Researcher: The target is a cysteine dioxygenase from Bacillaceae: MDLLERIKTQFNHKHNLSLSELQEEMESLALSLEDVSPYITEPNGLPYGRNVIFQSDVIEVLVLCFPAQSKTAIHDHGQSIGCGKVISGELTETSYKLKEEEAPEKFKEAKVAERNSFLIPEQHIHTMANNTEEKLITFHVYSPPLSGVQTFASLFAAEKINRFA

The starting binder is a nanobody, numbered sequentially rather than by an antibody scheme: QVQLVESGGGLAQAGGSLRLSCAASGRTFSFDASAWFRQPPGKEREFVAAGVWNSGKTYYADSVKGRFTISRDNAKNTVYLQMNSLKPEDTAVYYCAAESLNLRRGPSASEYWGQGTQVTVSS

Predicted complex (target, then binder):
């Protein structure tokens, strides 16, 4: 069955899902690399590939492709919540809180292994990074569709010092 | 390609002043944020100061607050670090960094770093 039809069927009429419900629905897709591979795109204007594969009034679904050592900026997700899954590779996710409304401060860093999911609660601010030498492929569902996303400068975070070396 | 080049380093006496400059070469565009870092002898690099240019907010390490000032000249695309009341512990290689943020195609950032300039403060 076509992945896009599975997504459409799975999420049809499912408004106002909670974070745990969103995760449960995503996991019910039982995604494999074979399912996702037709939708993987290489970077084009970003340091990583970003393909919005499905969008409705309820959800937005993306496939991301991170070459070795690539990452996102520090960003939020507007008013949306989300759930992601590592399809292949290893994700390093760093989570932040804002000091003085604009200064991100790291409070958590986690490695998310292949086949595991991770949650994006309300107001979540993070980076996604591939700190390995192999491609990282991730699948994401956001509810509602992403809007009002902001990015944040990282230069004044204390943890940035070690990246210099 | 964009390159950052620091200048204005050198030898100073304790209590003196220096002004560091960081100029961008190559492609000319505004950065969203700029920062100064330093690496004292035998120590890891540490944060000194940063500016977020859209909001005009600046941030300083506690060790330099009230003595150092970061600023930007938009017309020259140049960032400055005014260092006053210098102390021997300010001796370090100072690095300029800048960041361009992009959201239109997804959240991404480009970071740019200079090669560093030596500042030495004697007693």
């Amino acid at each position: 069955m076509d992945l896009l039809e599975r997504i459409k069927t799975q999420f049809n009429h499912k408004h106002n899902l909670s974070l745990s419900e969103l995760q449960e629905e995503m996991e019910s897709l039982a995604l494999s690399l074979e399912d996702v591979s037709p939708y993987i795109t290489e970077p084009n204007g970003l340091p990583y590939g970003r393909n919005v594969i499905f969008q409705s009034d309820v959800i937005e679904v993306l496939v991301l492709c991170f070459p070795a050592q690539s990452k996102t900026a520090i960003h939020d997700h507007g008013q949306s919540i989300g759930c992601g899954k590592v399809i292949s590779g290893e994700l390093t996710e760093t989570s932040y809180k804002l000091k003085e409304e604009e200064a991100p401060e790291k409070f958590k860093e986690a490695k998310v292994a292949e086949r595991n999911s991770f949650l994006i609660p309300e107001q979540h601010i993070h980076t996604m990074a591939n700190n390995t030498e192999e491609k990282l492929i991730t699948f994401h569902v956001y509810s509602p569709p992403l809007s009002g996303v902001q990015t944040f400068a990282s230069l004044f975070a204390a943890e940035k010092i070690n990246r210099f070396a | 390609q964009v390159q950052l080049v620091e200048s204005g380093g050198g030898l100073a006496q304790a209590g003196g002043s220096l002004r560091l400059s960081c100029a961008a070469s190559g492609r000319t565009f505004s950065f969203d944020a700029s920062a100064w870092f330093r690496q004292p002898p035998g120590k890891e690099r540490e944060f000194v100061a940063a500016g977020v240019w859209n909001s005009g907010k600046t941030y300083y390490a506690d060790s330099v607050k009230g003595r150092f000032t970061i600023s930007r000249d938009n017309a020259k695309n140049t960032v400055y670090l005014q260092m006053n009341s210098l102390k021997p512990e300010d001796t370090a290689v100072y690095y300029c960094a800048a960041e361009s943020l992009n959201l239109r195609r997804g959240p991404s950032a480009s970071e740019y770093w200079g090669q560093g300039t030596q500042v030495t403060v004697s007693s």

Where do they meet?

Modeller: The binder's CDR3 follows the target's V149 to L155 and reaches its loops around P47 and A73. CDR2 lies against target F156 and E102. All structures and outcomes here are model predictions, so experiments might disagree.

Researcher: With E to I at position 99 and L to M at 101, both in CDR3, would the complex be more or less stable?

Modeller: Far less stable, by prediction, with no reliable binding pose. Binder E99 hydrogen-bonds to target S154 and the backbone of S154 and L155, which isoleucine's side chain cannot do. Binder L101's fit against target T151 to A153 is also at stake.

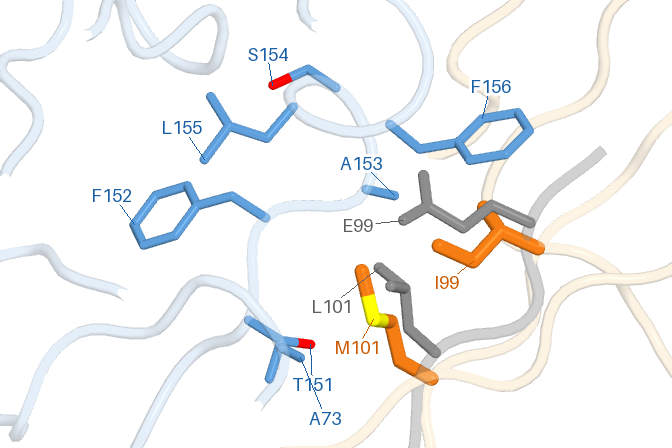
E to I at 99 and L to M at 101 near target T151 to F156, with old side chains gray, new ones orange and target residues blue. Dashes in these pictures mark polar contacts in a single prediction; the text follows the consensus of the predictions, so the two can differ.

Researcher: Suppose S to D at 55, in CDR2, accompanies E to I at 99. Is the binder poorer?

Modeller: Yes, much poorer in the model, which cannot place it. Besides removing binder E99's bonding group, this swaps a serine bonded to target E102 for an acid that could repel it.

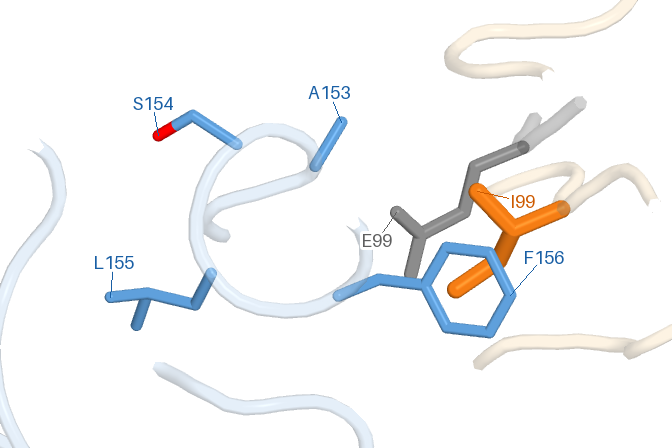
E to I at 99 beside target A153 to F156.

Researcher: Is A to Y at 97, with E to I at 99, likely to strengthen binding?

Modeller: No, predicted binding falls sharply, with no trustworthy pose. Binder A97 sits against target L155, where tyrosine may be too bulky. Isoleucine at 99 is the common suspect so far, though it never appears alone.

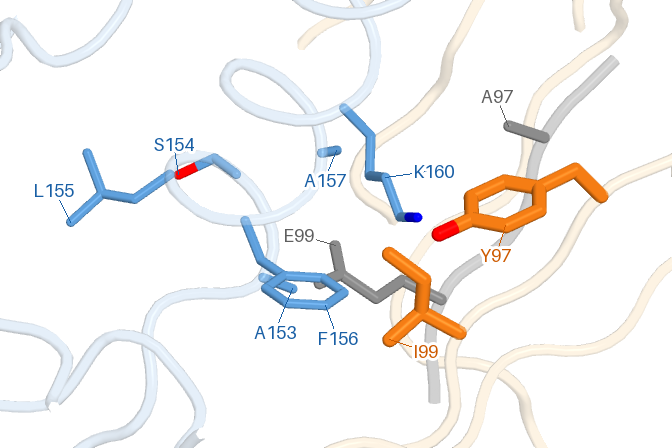
A to Y at 97 and E to I at 99 near target L155 and K160.

Researcher: What would you anticipate from E to D at 99 and P to R at 107?

Modeller: A steep predicted decline, without a settled pose. Aspartate keeps the charge but has less reach. Binder P107 touches target H75 and makes backbone hydrogen bonds with Y48 and A73, so losing its rigid ring may also matter.

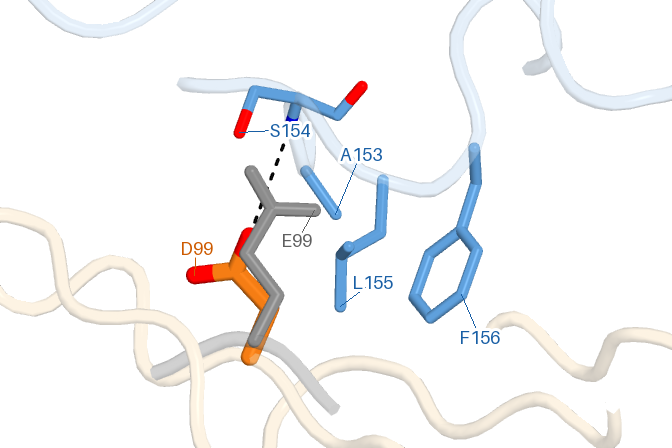
E to D at 99 beside target A153 to F156.

Researcher: Would S to R at 34, in CDR1, and N to Y at 102 make the complex more or less stable?

Modeller: About equally stable, as computed. Binder S34 only grazes target L155, and arginine finds no lasting partner. Either residue at 102 just brushes target T151, while binder L103 loses that contact. Both positions seem peripheral, and the starting sequence remains the working design.

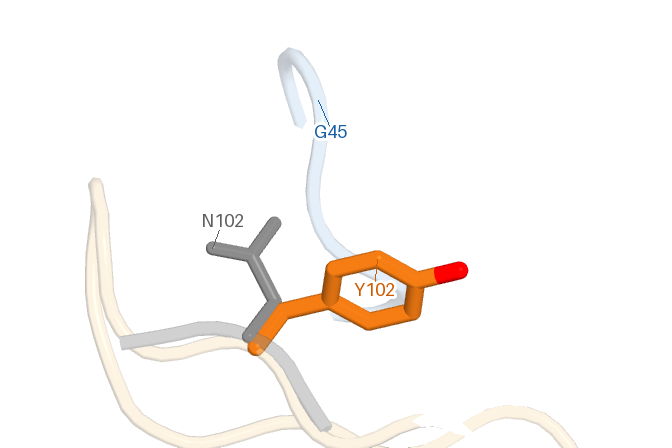
N to Y at 102 near target G45.

Researcher: Suppose we have S to R at 55, L to P at 101 and 103, and R to S at 105. Is the binder poorer?

Modeller: Yes, predicted to be far poorer, with no dependable pose. The binder's leucines cover target V149 and T151 to A153, and its R105 meets target L46. Prolines could distort this CDR3 stretch, but no replacement is isolated.

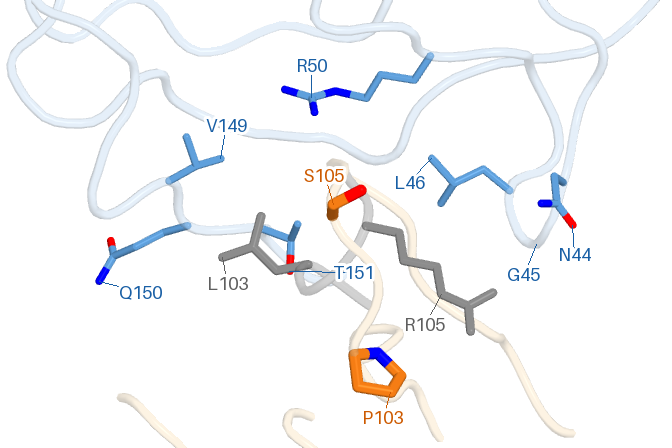
L to P at 103 and R to S at 105 near target L46 and V149 to T151.

Researcher: Is S to R at 55, with Y to K at 59, likely to strengthen binding?

Modeller: Yes, likely, according to the model. Binder R55 forms a salt bridge with target E102, where serine offered a hydrogen bond. Lysine at 59 keeps tyrosine's contact with target F156. Positive charge plausibly suits the target's acidic E100 to E102 loop, and both replacements enter the working design.

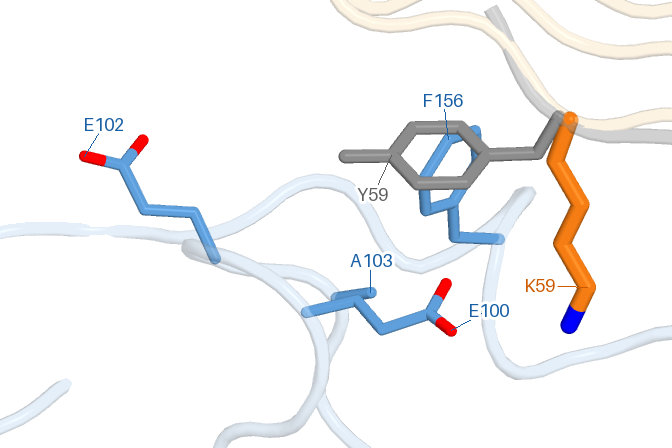
Y to K at 59 near target E100, E102 and F156.

Researcher: What would you expect from R to K at 55 and K to W at 59?

Modeller: A predicted decline. Binder K55 keeps the salt bridge to target E102 but loses arginine's close packing there. Tryptophan reaches target E101 and A103 as well as F156, yet removes a positive charge. Elsewhere, CDR3 loses contacts with target Q150 and N44.

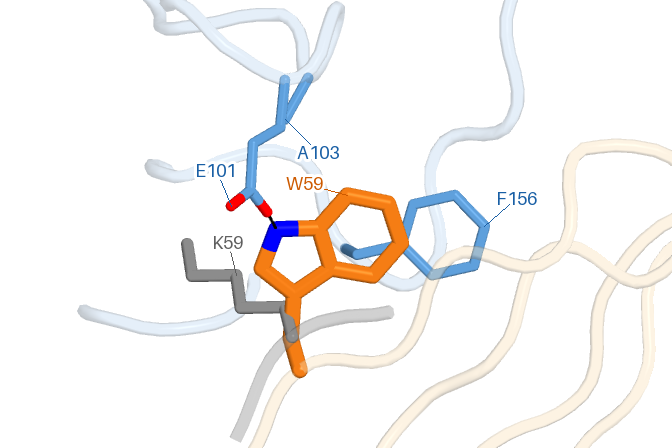
K to W at 59 near target E101, A103 and F156.

Researcher: With E to N at 99 and R to S at 105, is the complex more or less stable?

Modeller: Less stable, by prediction. Asparagine preserves the hydrogen bonds to target S154 and L155, with less packing. Serine gives up arginine's bonds to target N44 and hardly reaches L46. Other binder contacts with target V149, A153 and L155 also slip.

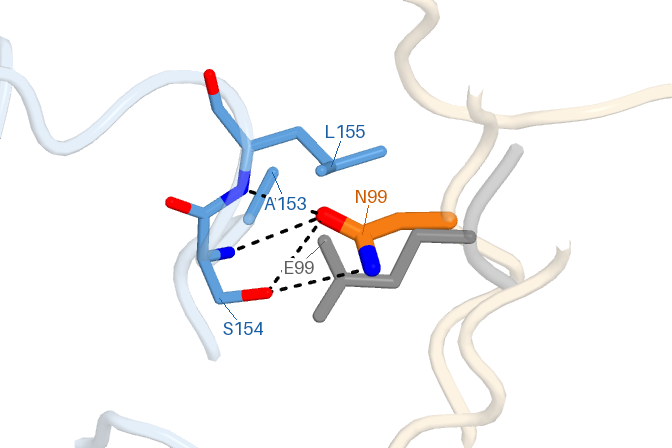
E to N at 99 beside target A153 to L155.

Researcher: Suppose L to W at 101 and S to R at 108 are present. Is the binder poorer?

Modeller: Yes, much poorer in the prediction, which finds no convincing pose. Binder L101 rests on target T151 to A153, and binder S108 on target P47. Either larger side chain could crowd its site.

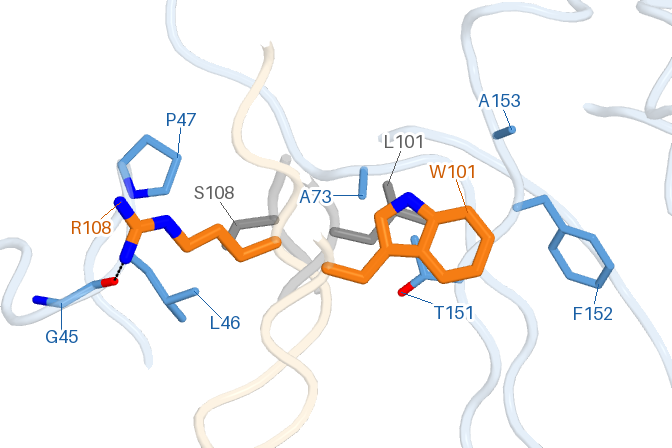
L to W at 101 and S to R at 108 near target P47 and T151 to A153.

Researcher: Are K to R at 57, S to R at 100, L to R at 101 and L to G at 103 likely to strengthen binding?

Modeller: No, they are predicted to weaken it. Binder R101 keeps leucine's contacts and bonds to target T151's backbone, but glycine abandons target V149 to T151. Binder R57 retains target F156 while losing E101, and binder position 100 still has no steady partner. Binder E99 also loses its bond to target L155's backbone.

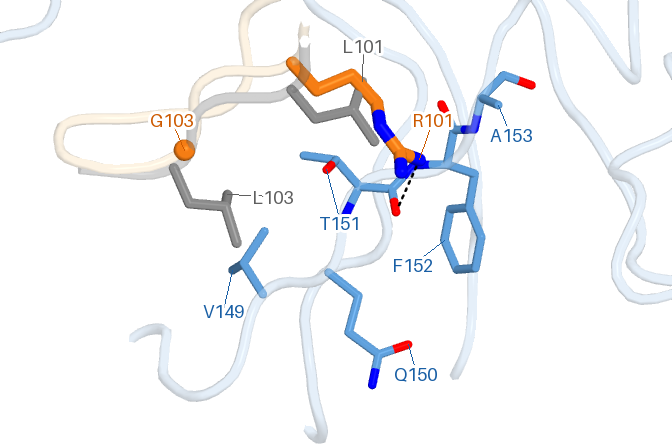
L to R at 101 and L to G at 103 along target V149 to A153.

Researcher: What would you anticipate from R to Y at 55 and E to W at 99?

Modeller: A large computed decline, with no credible pose. Tyrosine cannot form a salt bridge with target E102, and tryptophan lacks the oxygens that accept hydrogen bonds at target S154 and L155. Either could contribute.

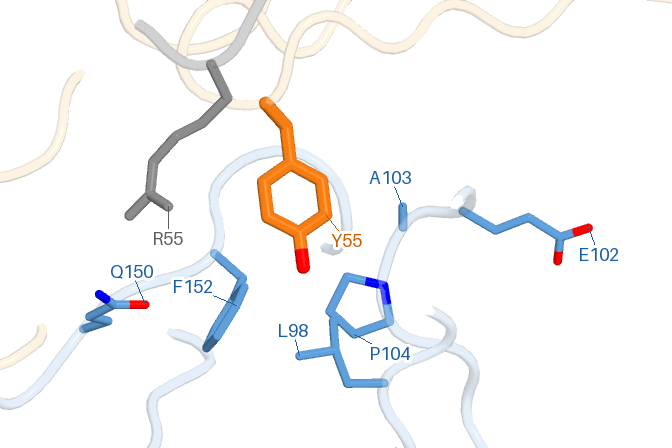
R to Y at 55 near target E102 and F152.

Researcher: With V to I at 52 and L to R at 101, is the complex more or less stable?

Modeller: Far less stable in the model, and the pose is unresolved. Binder V52 touches target F156, where isoleucine might fit awkwardly. Arginine at 101 keeps its contacts in the earlier candidate, so the cause is unclear.

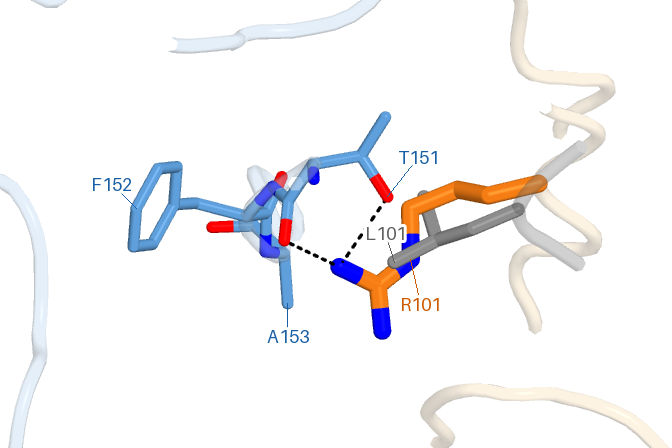
L to R at 101 beside target T151 to A153.

Researcher: Suppose A to R at 98 and S to A at 108 are present. Is the binder poorer?

Modeller: No, it is predicted to be better, and both join the working design. Binder position 98 still only skims target L155, and alanine, like serine, rests against target P47. Hydrogen bonds from binder R105 to target N44 and binder E111 to target S154 disappear, so the contacts do not explain the gain.

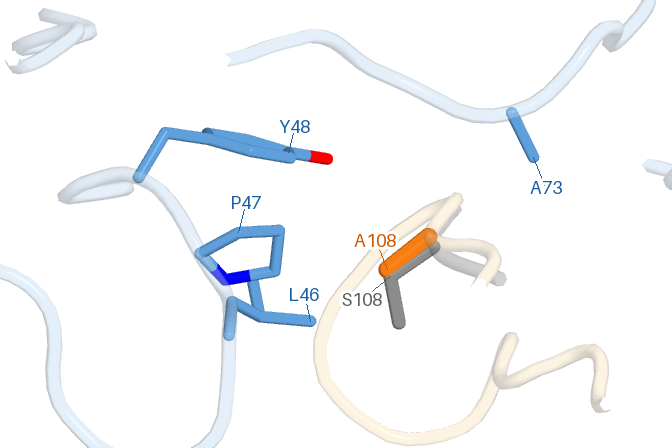
S to A at 108 near target L46 to Y48 and A73.

Researcher: Are V to L at 52, L to T at 103, R to K at 104 and S to I at 110 likely to strengthen binding?

Modeller: Yes, the model favors them, and all are carried forward. Binder L52 reaches target E102 as well as F156. Threonine keeps leucine's contact with target V149 and hydrogen-bonds to T151. Binder positions 104 and 110 remain without lasting partners. Binder R55 shifts from target T151 and F152 toward E102, while binder E111 regains target S154 but leaves L155. The new contacts at 52 and 103 plausibly help, though neither is isolated.

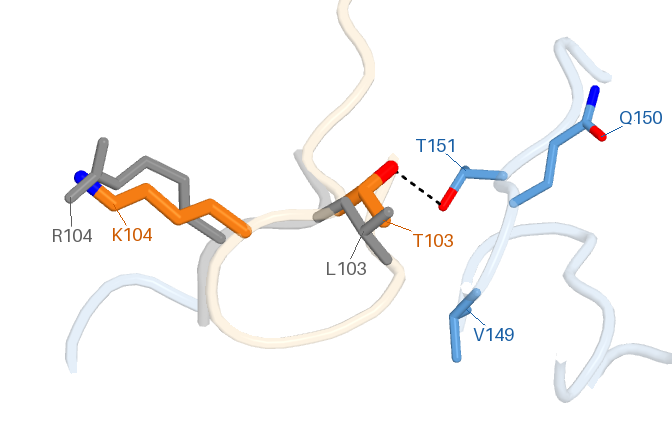
L to T at 103 and R to K at 104 near target V149 to T151.

Researcher: What would you expect from N to G at 102 and I to N at 110?

Modeller: A severe predicted decline. Binder N102 only brushes target G45, L46 and T151, and neither residue at 110 makes steady contact. Yet binder L52 loses target E102, binder K57 its salt bridge to target E101, and binder T103 its hold on target V149. Glycine may loosen CDR3, an indirect effect the contacts cannot confirm.

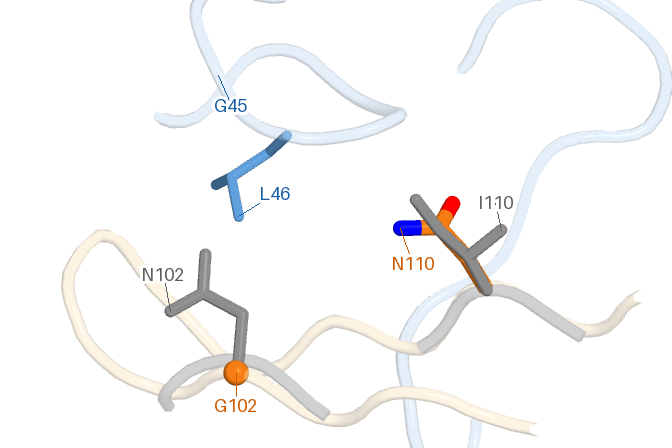
N to G at 102 and I to N at 110, with target G45 and L46.

Researcher: With S to M at 34, T to Y at 58, K to N at 59 and P to L at 107, is the complex more or less stable?

Modeller: Much less stable, as modelled, with no secure pose. Binder S34 and T58 scarcely meet the target. Binder K59, however, forms a salt bridge with target E100 and lies against F156 and I161, a role ill-suited to short, neutral asparagine. Losing the proline could also disturb the backbone bonds to target Y48 and A73.

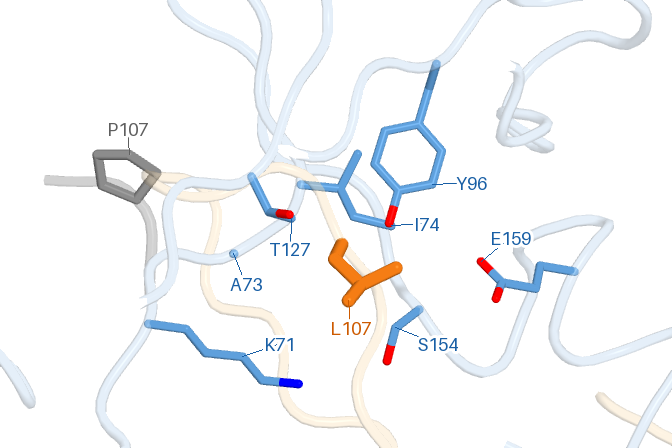
P to L at 107, overlaid on the working design's pose, near target K71, A73 and I74.

Researcher: Suppose we have A to S at 35, R to K at 55, A to L at 109 and E to Q at 111. Is the binder poorer?

Modeller: Yes, poorer by prediction. The residues at 35, 55 and 109 keep their respective contacts with target L155, E102 and A73. Glutamine still bonds to target S154 but forfeits the salt bridge to K160. That loss, or the binder's lost packing against target I161, may explain the decline.

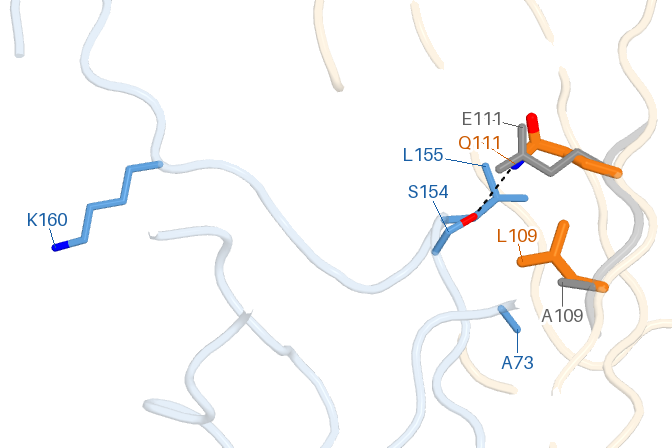
A to L at 109 and E to Q at 111 near target A73, S154 and K160.

Researcher: Which design comes out best overall?

Modeller: The working design with L52, R55, K59, R98, T103, K104, A108 and I110. It is predicted to bind far better than the start, with a confidently modelled interface.

Its sequence is: QVQLVESGGGLAQAGGSLRLSCAASGRTFSFDASAWFRQPPGKEREFVAAGLWNRGKTKYADSVKGRFTISRDNAKNTVYLQMNSLKPEDTAVYYCARESLNTKRGPAAIEYWGQGTQVTVSS

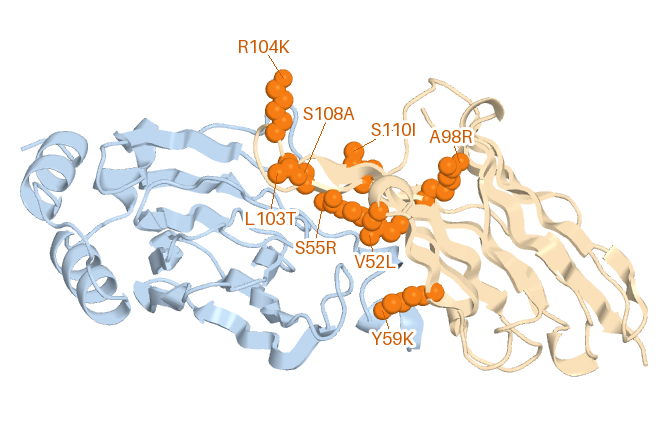
The whole final complex, target pale blue and binder pale orange, with side chains that differ from the start as orange spheres.

Researcher: What does this target want from a binder?

Modeller: The predictions favor nonpolar cover for target L155, from binder A35, F37 and A97, and for target F156, from binder A50 and L52. Binder R55, K57 and K59 supply long, positive side chains for target E102, E101 and E100.

In CDR3, they favor glutamate at 99 for hydrogen bonds to target S154 and L155, and at 111 for target K160. Leucine at 101 and threonine at 103 suit the target's V149 to A153 stretch, while proline at 107 and alanines at 108 and 109 fit its P47 and A73 loops.

The predictions argue against nonpolar residues at binder position 99, replacing P107, bulk at 108, and glycine at 102 or 103. Since replacements always come in groups, these preferences remain inferences.